# Fitting an antibody to a HIT family protein

The binder, an antibody Fv, covers a helical face and neighbouring loops of a HIT family protein from the Patescibacteria group. This surface mixes leucines with polar and charged side chains. All structures and outcomes here are computed predictions, untested by experiment.

Target: MENCVFCEIVAKKAPAFIVYEDDETIAFLDRYPQTLGHLQLVPKVHHRWIYELPDIGTFFATAQKIIRVIIPVLEADHVTLGTFGREVKHAHLWIVPQYKKEIGLQEGKQRQQEKPTQLAQLLKETLGGGVS

Starting binder: VH: DVQLQESGPSLVKPSQTLSLTCSVTGDFSSIGEWSWIRKFPGNRLEYMGFVELNGYYFYNPSLKSRISITRDTSKNQYYLDLNSVTTEDTATYYCANLIENYWGQGTLVTVSA VL: DIVLTQSPATLSVTPGNSVSLSCRASQSISFLLHWYQQKSHESPRLLIKYKKFRESGIPSRFSGSGSGTDFTLSINSVETEDFGMYFCQQSSKNPDTFGGGTKLEIK

Predicted structure:
Amino acid sequence: MENCVFCEIVAKKAPAFIVYEDDETIAFLDRYPQTLGHLQLVPKVHHRWIYELPDIGTFFATAQKIIRVIIPVLEADHVTLGTFGREVKHAHLWIVPQYKKEIGLQEGKQRQQEKPTQLAQLLKETLGGGVS
Amino acid sequence: DVQLQESGPSLVKPSQTLSLTCSVTGDFSSIGEWSWIRKFPGNRLEYMGFVELNGYYFYNPSLKSRISITRDTSKNQYYLDLNSVTTEDTATYYCANLIENYWGQGTLVTVSA
Amino acid sequence: DIVLTQSPATLSVTPGNSVSLSCRASQSISFLLHWYQQKSHESPRLLIKYKKFRESGIPSRFSGSGSGTDFTLSINSVETEDFGMYFCQQSSKNPDTFGGGTKLEIK
């Protein structure tokens, strides 16, 4: 869909740090992460809201697989999940790793993704790429 | 596979500019940090900086404004320019992509009057 | 800059024995520490990335462990091909920095 940045990322027309991709979904680093490793998981088919997905169960199973891999890799304590839709009108799931030891962040503040190429490559390798 | 090869002078006089070229061959994705790293006599390694294809870059502050790393994507080359060299810049220079683990063979550059 | 302190500076070992090399960071670098081997006249060879992940092609006798500031490279049953210099490197903060190295030599 035109005028949707997530659709443009799916079509490879907009830049993103992609870490996982399969036939139905794509995951990439958030441009302004809440924490180290903050991901967006989105369906490739445009839906306005996450509850409009024809198979939300499979979408969340993909999220679970990603979360179970990234927690030990990033040494995260847990993950916070969120879904929104006021700014980007494409269904999505925020996957936000949380850490016991503060890593120089202020809760809720936007910050520039530091060393995104390194982080994306690490996560892509540990998630197996999704598509071969 | 992917190979990186440094080329340039092996001897540079003090106060001149050291200019090196890294040629990249093989099947590479082109996304990544293309770096210069040097090893001084005595085995001390220093990360000098990088450039990405999207124009993003970083230079080690220890080199201040003396360093420039540039690229020519049409030739699959990237370059190091180090201005105003002194004998303390004598080192083996490597081009590398540390994220994808590619290293050149290294080239020894001696700075001597 | 994040300082990496490697110890010992030189480690003498008889082939077949096991060794541990230490790298300590001046501040937490999480898991963003890597280990390299460098032999004379060769480029650095990546052994362990991100604290514990062995690079493809690296023998299983190499392993890495540690915490946010204290890291260890372990070599079980050292072989004659393992002698050379070993460096740790952090990628947590720019600029990347390297440790001063540990020379592994035959006893």

Numbering is sequential along each chain. Binder residues are marked heavy or light; unmarked ones are the target's. Each mutant is compared with the parent, the best design so far.

## 1. Light 93

Problem: Light Lys93 forms a salt bridge with Glu114. What follows from changing lysine 93 to histidine?

Solution: The replacement is predicted to diminish binding sharply, leaving no reliable pose. Histidine is shorter and mostly neutral, and this parent may need the charge pair.

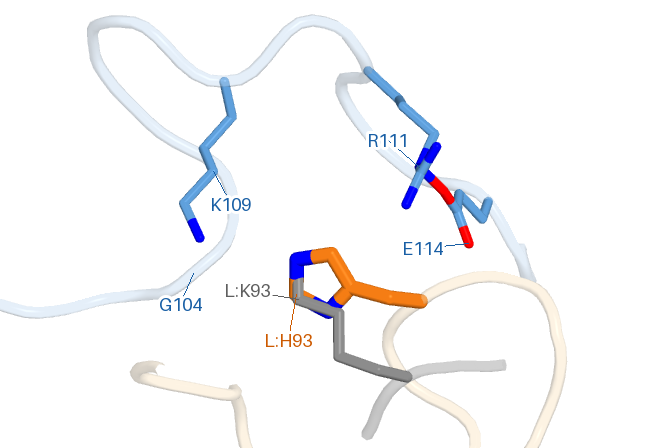
Light lysine 93 to histidine near Arg111 and Glu114, with the old side chain gray, the new orange and the target blue. In every panel, a dashed line is a polar contact in that particular model; the text goes by what most predictions agree on, which may be fewer bonds.

## 2. Heavy 33, light 91

Problem: Heavy Glu33 grazes Thr117, while light Ser91 hydrogen-bonds to Lys115 and Gln118. What if heavy glutamate 33 goes to phenylalanine and light serine 91 to isoleucine?

Solution: Predicted binding is greatly diminished, and the pose is uncertain. Losing serine's hydroxyl could matter, as could either residue's added bulk.

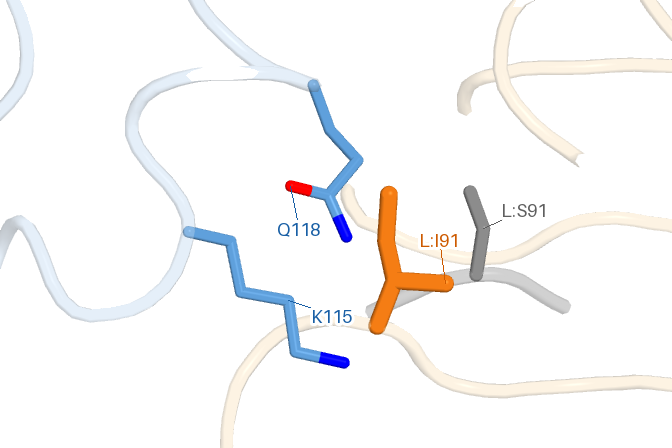
Light serine 91 to isoleucine, with Lys115 and Gln118.

## 3. Light 91 and 93

Problem: These residues bond to Lys115, Gln118 and Glu114. How does light serine 91 to lysine fare alongside light lysine 93 to leucine?

Solution: The pair is predicted to diminish binding severely. No dependable pose emerges, perhaps because a positive charge arrives near Lys115 while Glu114 loses its partner.

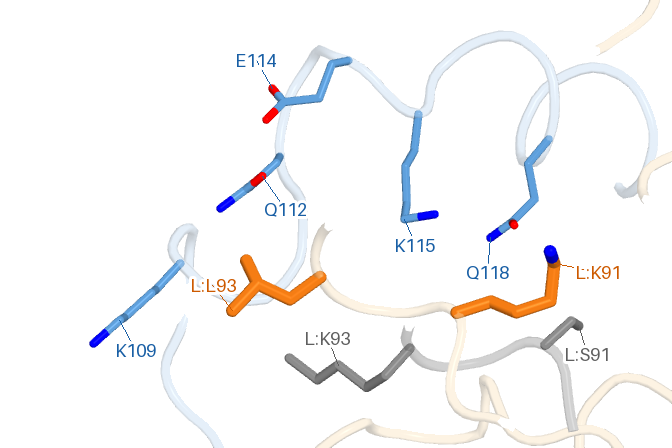
Light serine 91 to lysine and lysine 93 to leucine, with Glu114, Lys115 and Gln118.

## 4. Light 31

Problem: Light Phe31 rests against Leu74 and Leu122. What does phenylalanine 31 to leucine do?

Solution: It is predicted to diminish binding, and the pose becomes unreliable. In this parent, leucine may cover the nonpolar patch less well.

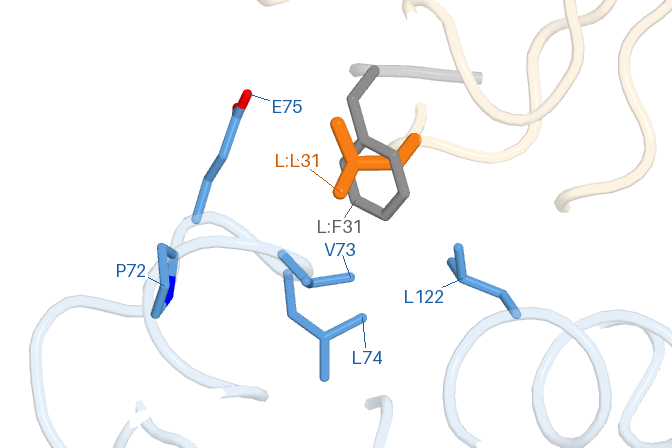
Light phenylalanine 31 to leucine, with Leu74 and Leu122.

## 5. Light 92 and 93

Problem: Light Ser92 brushes Glu114 and Lys115, and light Lys93 pairs with Glu114. What about serine 92 to phenylalanine with lysine 93 to histidine?

Solution: Together they are predicted to boost binding, giving a new parent. Light His93 hydrogen-bonds to Glu114, though light Ser91 loses its backbone bond to Lys115. Only light Phe92 separates this mutant from mutant 1, so it apparently makes the histidine workable. Its faint contacts with Glu114 and Lys115 do not explain how.

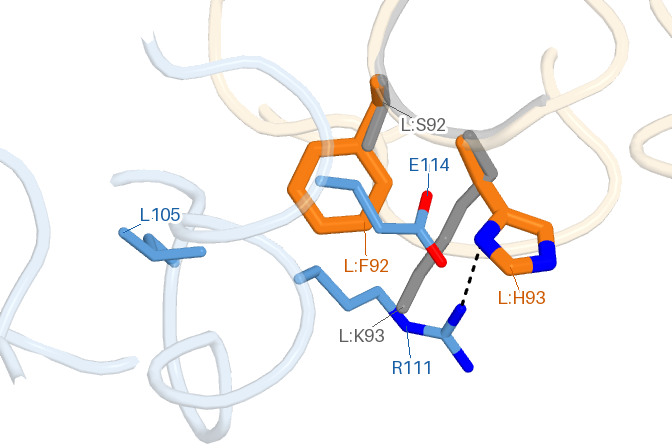
Light serine 92 to phenylalanine and lysine 93 to histidine, with Leu105, Arg111 and Glu114.

## 6. Heavy 33, light 32

Problem: Heavy Glu33 now lacks a stable contact, and light Leu32 skims Gln118. What comes of heavy glutamate 33 to methionine plus light leucine 32 to valine?

Solution: A boost in binding is predicted, and both carry forward. Heavy Met33 brushes Lys115 and Gln118, light Val32 still skims Gln118, and heavy Ile99 leaves Thr117. These contacts offer little explanation.

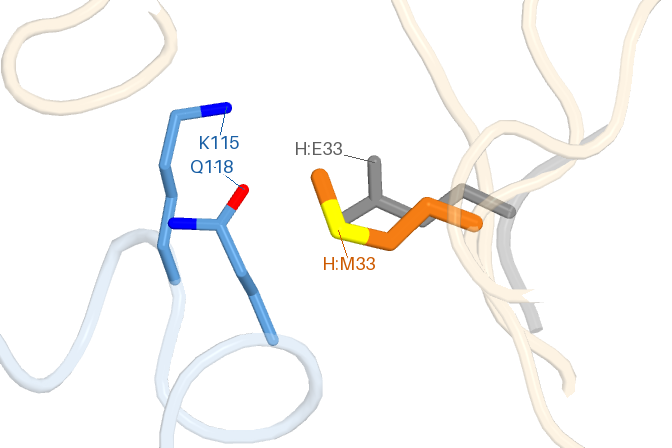
Heavy glutamate 33 to methionine, with Lys115 and Gln118.

## 7. Light 50 and 96

Problem: Light Tyr50 lies against Gln118 and Leu122, and light Asp96 forms a salt bridge with Lys115. What if tyrosine 50 goes to leucine and aspartate 96 to tyrosine?

Solution: This is predicted to diminish binding greatly, with no trustworthy pose. Losing either the ring's packing or the charge pair could be responsible.

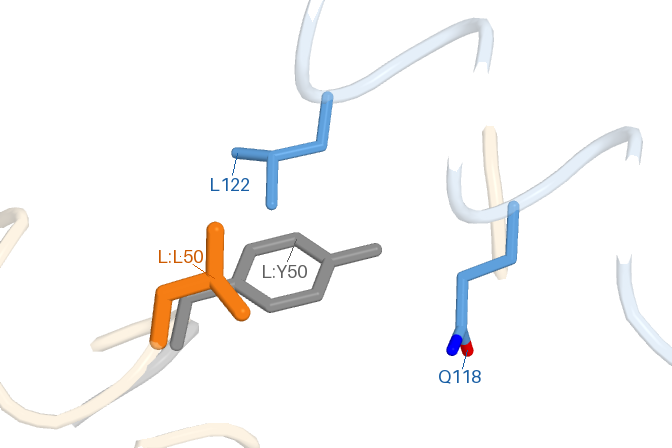
Light tyrosine 50 to leucine on the earlier design's pose, with Gln118 and Leu122.

## 8. Light 31 and 52

Problem: Light Phe31 contacts Leu74 and Leu122, while light Lys52 grazes Pro72. How do phenylalanine 31 to leucine and lysine 52 to leucine fare?

Solution: Predicted binding is essentially unchanged, so the parent stays. The pose shifts, putting light Leu31 on Thr126 and leaving light Leu52 without a stable contact. New heavy-chain packing on Lys115 and Gln118 may offset two losses: light Tyr50's contact with Gln118 and light Lys51's salt bridge to Glu75.

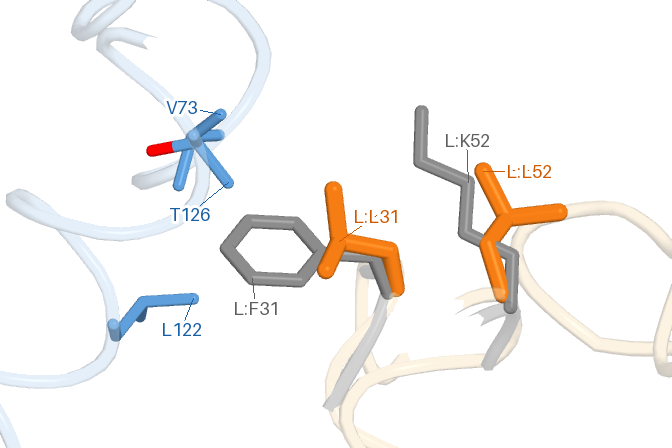
Light phenylalanine 31 to leucine and lysine 52 to leucine, with Val73, Leu122 and Thr126.

## 9. Light 31

Problem: The parent retains light Phe31 against Leu74 and Leu122. What is the effect of phenylalanine 31 to arginine?

Solution: Arginine is predicted to diminish binding. It settles against Val73, and heavy Met33 gains packing on Lys115. Probably neither makes up for the lost leucine contacts.

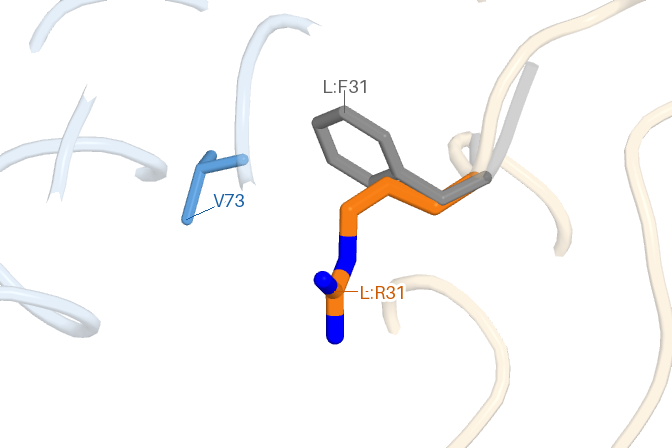
Light phenylalanine 31 to arginine, with Val73.

## 10. Heavy 32, light 30

Problem: Heavy Gly32 has no lasting contact, and light Ser30 just reaches Ile103. What follows from heavy glycine 32 to serine with light serine 30 to aspartate?

Solution: Predicted binding diminishes steeply, and no clear pose remains. Aspartate may suit its partly nonpolar surroundings poorly, or the heavy loop may need glycine's flexibility.

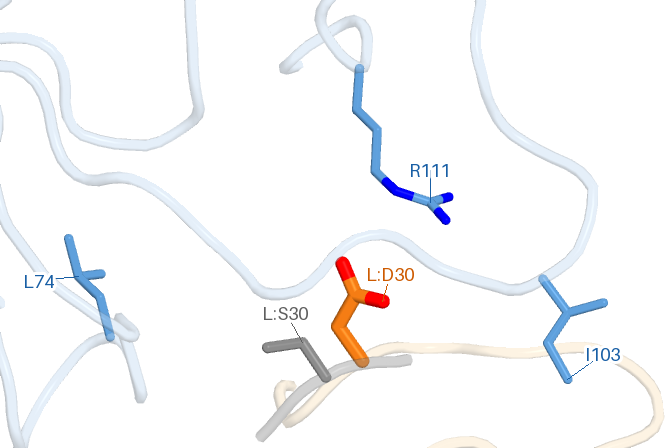
Light serine 30 to aspartate, with Leu74, Ile103 and Arg111.

## 11. Light 30 and 31

Problem: Light Ser30 grazes Ile103, and light Phe31 covers Leu74 and Leu122. What about serine 30 to leucine with phenylalanine 31 to glutamate?

Solution: The combination is predicted to boost binding and becomes the parent. In a shifted pose, light Leu30 meets Leu74 and Glu75, while light Glu31 only brushes Val73 and Leu122. Light Val32 gains Leu122, heavy Ile99 regains Thr117, and light Tyr50 hydrogen-bonds to Gln118. Light Lys51's salt bridge to Glu75 and light Ser91's backbone bond to Gln118 disappear. Neighbours seem to take over the ring's packing, though neither replacement is tested alone.

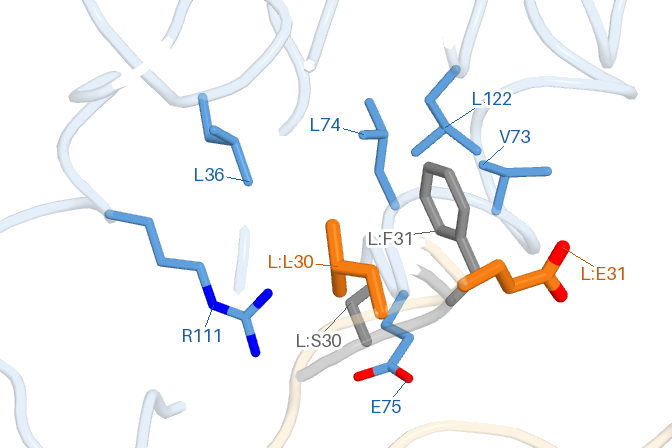
Light serine 30 to leucine and phenylalanine 31 to glutamate, with Leu74, Glu75 and Leu122.

## 12. Light 94

Problem: Light Asn94 lies against Lys115 and makes a backbone hydrogen bond with Glu114. What does asparagine 94 to histidine do?

Solution: It is predicted to diminish binding substantially. Histidine keeps both contacts and adds packing on Glu114, so the contacts leave the loss unexplained.

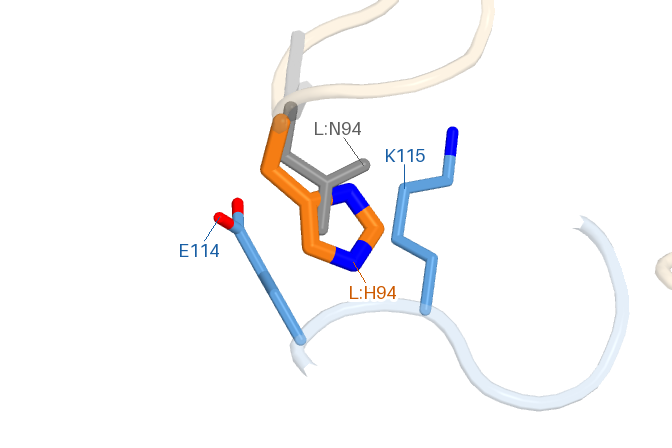
Light asparagine 94 to histidine, with Glu114 and Lys115.

## 13. Heavy 33, light 50

Problem: Heavy Met33 now rests on Lys115. Light Tyr50 bonds to Gln118 and also covers Gln121, Leu122 and Glu125. What if heavy methionine 33 goes to serine and light tyrosine 50 to threonine?

Solution: Binding is predicted to diminish drastically, without a credible pose. Both side chains shrink, and threonine probably cannot span the helix as tyrosine does.

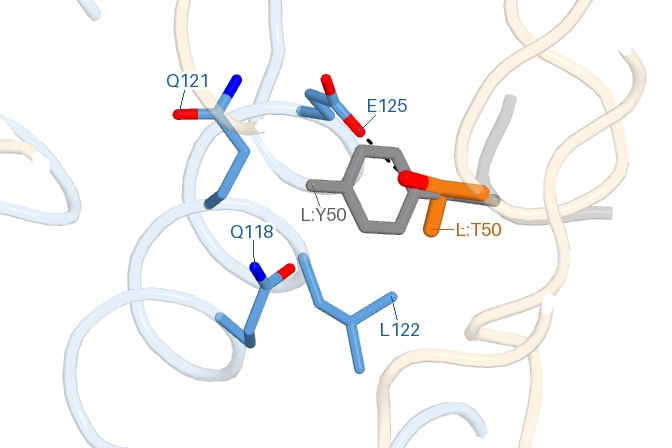
Light tyrosine 50 to threonine, with Gln118, Gln121, Leu122 and Glu125.

## 14. Light 32

Problem: Light Val32 sits against Gln118 and Leu122. How does valine 32 to leucine, the starting residue, fare?

Solution: The reversal is predicted to boost binding and is kept. Leucine touches the same residues, light Glu31 gains packing on Leu122, and light Ser91 loses a backbone bond to Lys115 that had returned. The longer side chain may fit the shifted pose better.

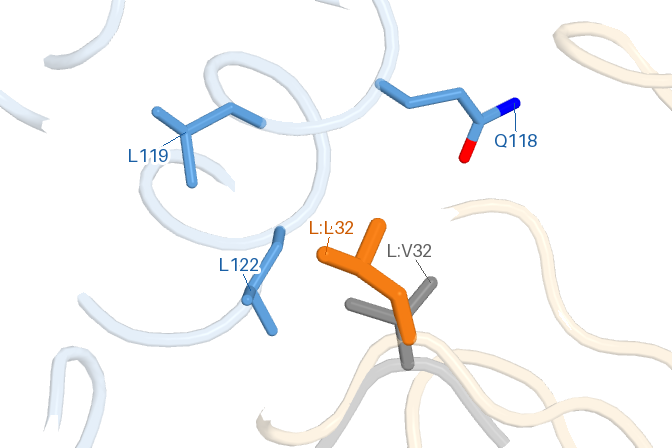
Light valine 32 to leucine, with Gln118, Leu119 and Leu122.

## 15. Light 50 and 94

Problem: Light Tyr50 stretches from Gln118 to Glu125, and light Asn94 holds Glu114 and Lys115. What comes of tyrosine 50 to arginine with asparagine 94 to proline?

Solution: The mutant has greatly diminished predicted binding and no settled pose. Arginine may not match the ring's packing, and proline, lacking a backbone NH, could disrupt the bond with Glu114.

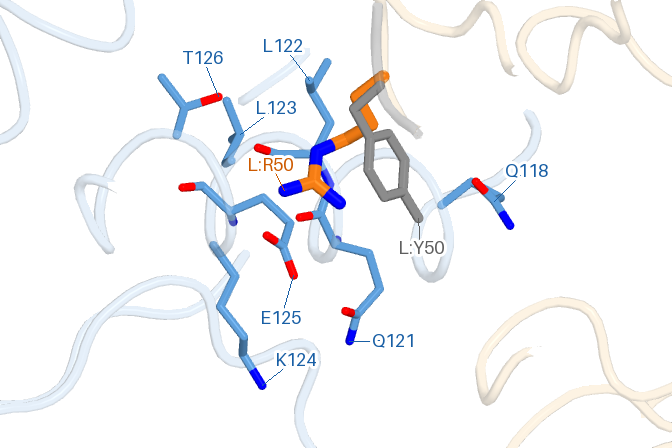
Light tyrosine 50 to arginine on the earlier design's pose, with Gln118, Leu122 and Glu125.

## 16. Light 31 and 32

Problem: Light Glu31 and light Leu32 both contact Leu122, and the leucine also meets Gln118. What about glutamate 31 to glutamine with leucine 32 to isoleucine?

Solution: These replacements are predicted to diminish binding. Isoleucine keeps leucine's contacts, but glutamine only grazes Val73 and Leu122, and light Ser28 loses a hydrogen bond to Glu75. Altered charge or branching may unsettle the loop.

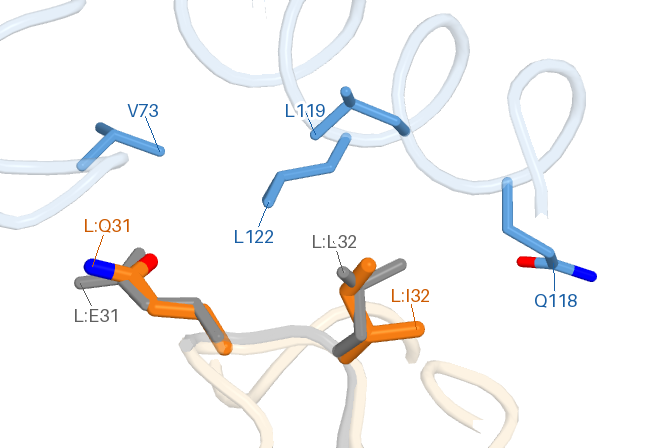
Light glutamate 31 to glutamine and leucine 32 to isoleucine, with Val73, Gln118 and Leu122.

## What this target wants

Mutant 14 is best overall, with a confidently modelled interface and far stronger predicted binding than the start. It carries the new residues heavy Met33 and light Leu30, Glu31, Phe92 and His93.

Final binder: VH: DVQLQESGPSLVKPSQTLSLTCSVTGDFSSIGMWSWIRKFPGNRLEYMGFVELNGYYFYNPSLKSRISITRDTSKNQYYLDLNSVTTEDTATYYCANLIENYWGQGTLVTVSA VL: DIVLTQSPATLSVTPGNSVSLSCRASQSILELLHWYQQKSHESPRLLIKYKKFRESGIPSRFSGSGSGTDFTLSINSVETEDFGMYFCQQSFHNPDTFGGGTKLEIK

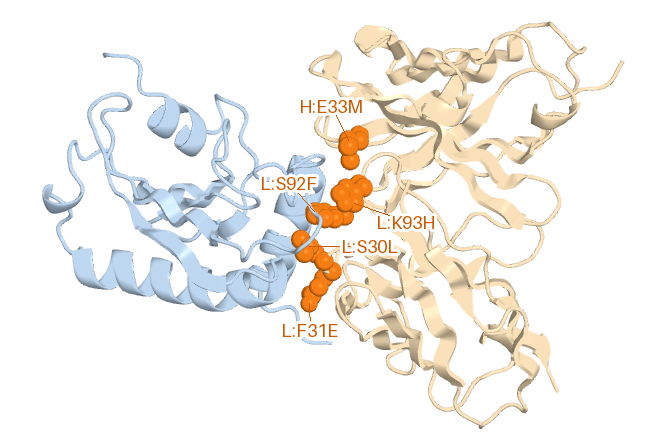
The final complex, target pale blue and binder pale orange, with side chains that differ from the start as orange spheres.

The predictions favor broad packing along the helix from Thr117 to Thr126, supplied by heavy Ile99 and light Leu32, Tyr50 and Phe53. On the neighbouring surface, light Leu30 covers Leu74, and light Phe92 reaches Leu36. Light Glu31, against Leu122, is favored in the company of light Leu30.

Polar partners complete the modelled fit. Light Ser91 and Tyr50 hydrogen-bond to Gln118, light His93 and Asn94 to Glu114, and light Ser28 to Glu75. Light Asp96 pairs with Lys115, and light Lys49 with Glu125.

The predictions disfavor histidine at light 94, arginine at light 31, and histidine at light 93 without its phenylalanine neighbour. They also caution against replacing light Tyr50 or enlarging light Ser91, although those changes are only tested alongside others.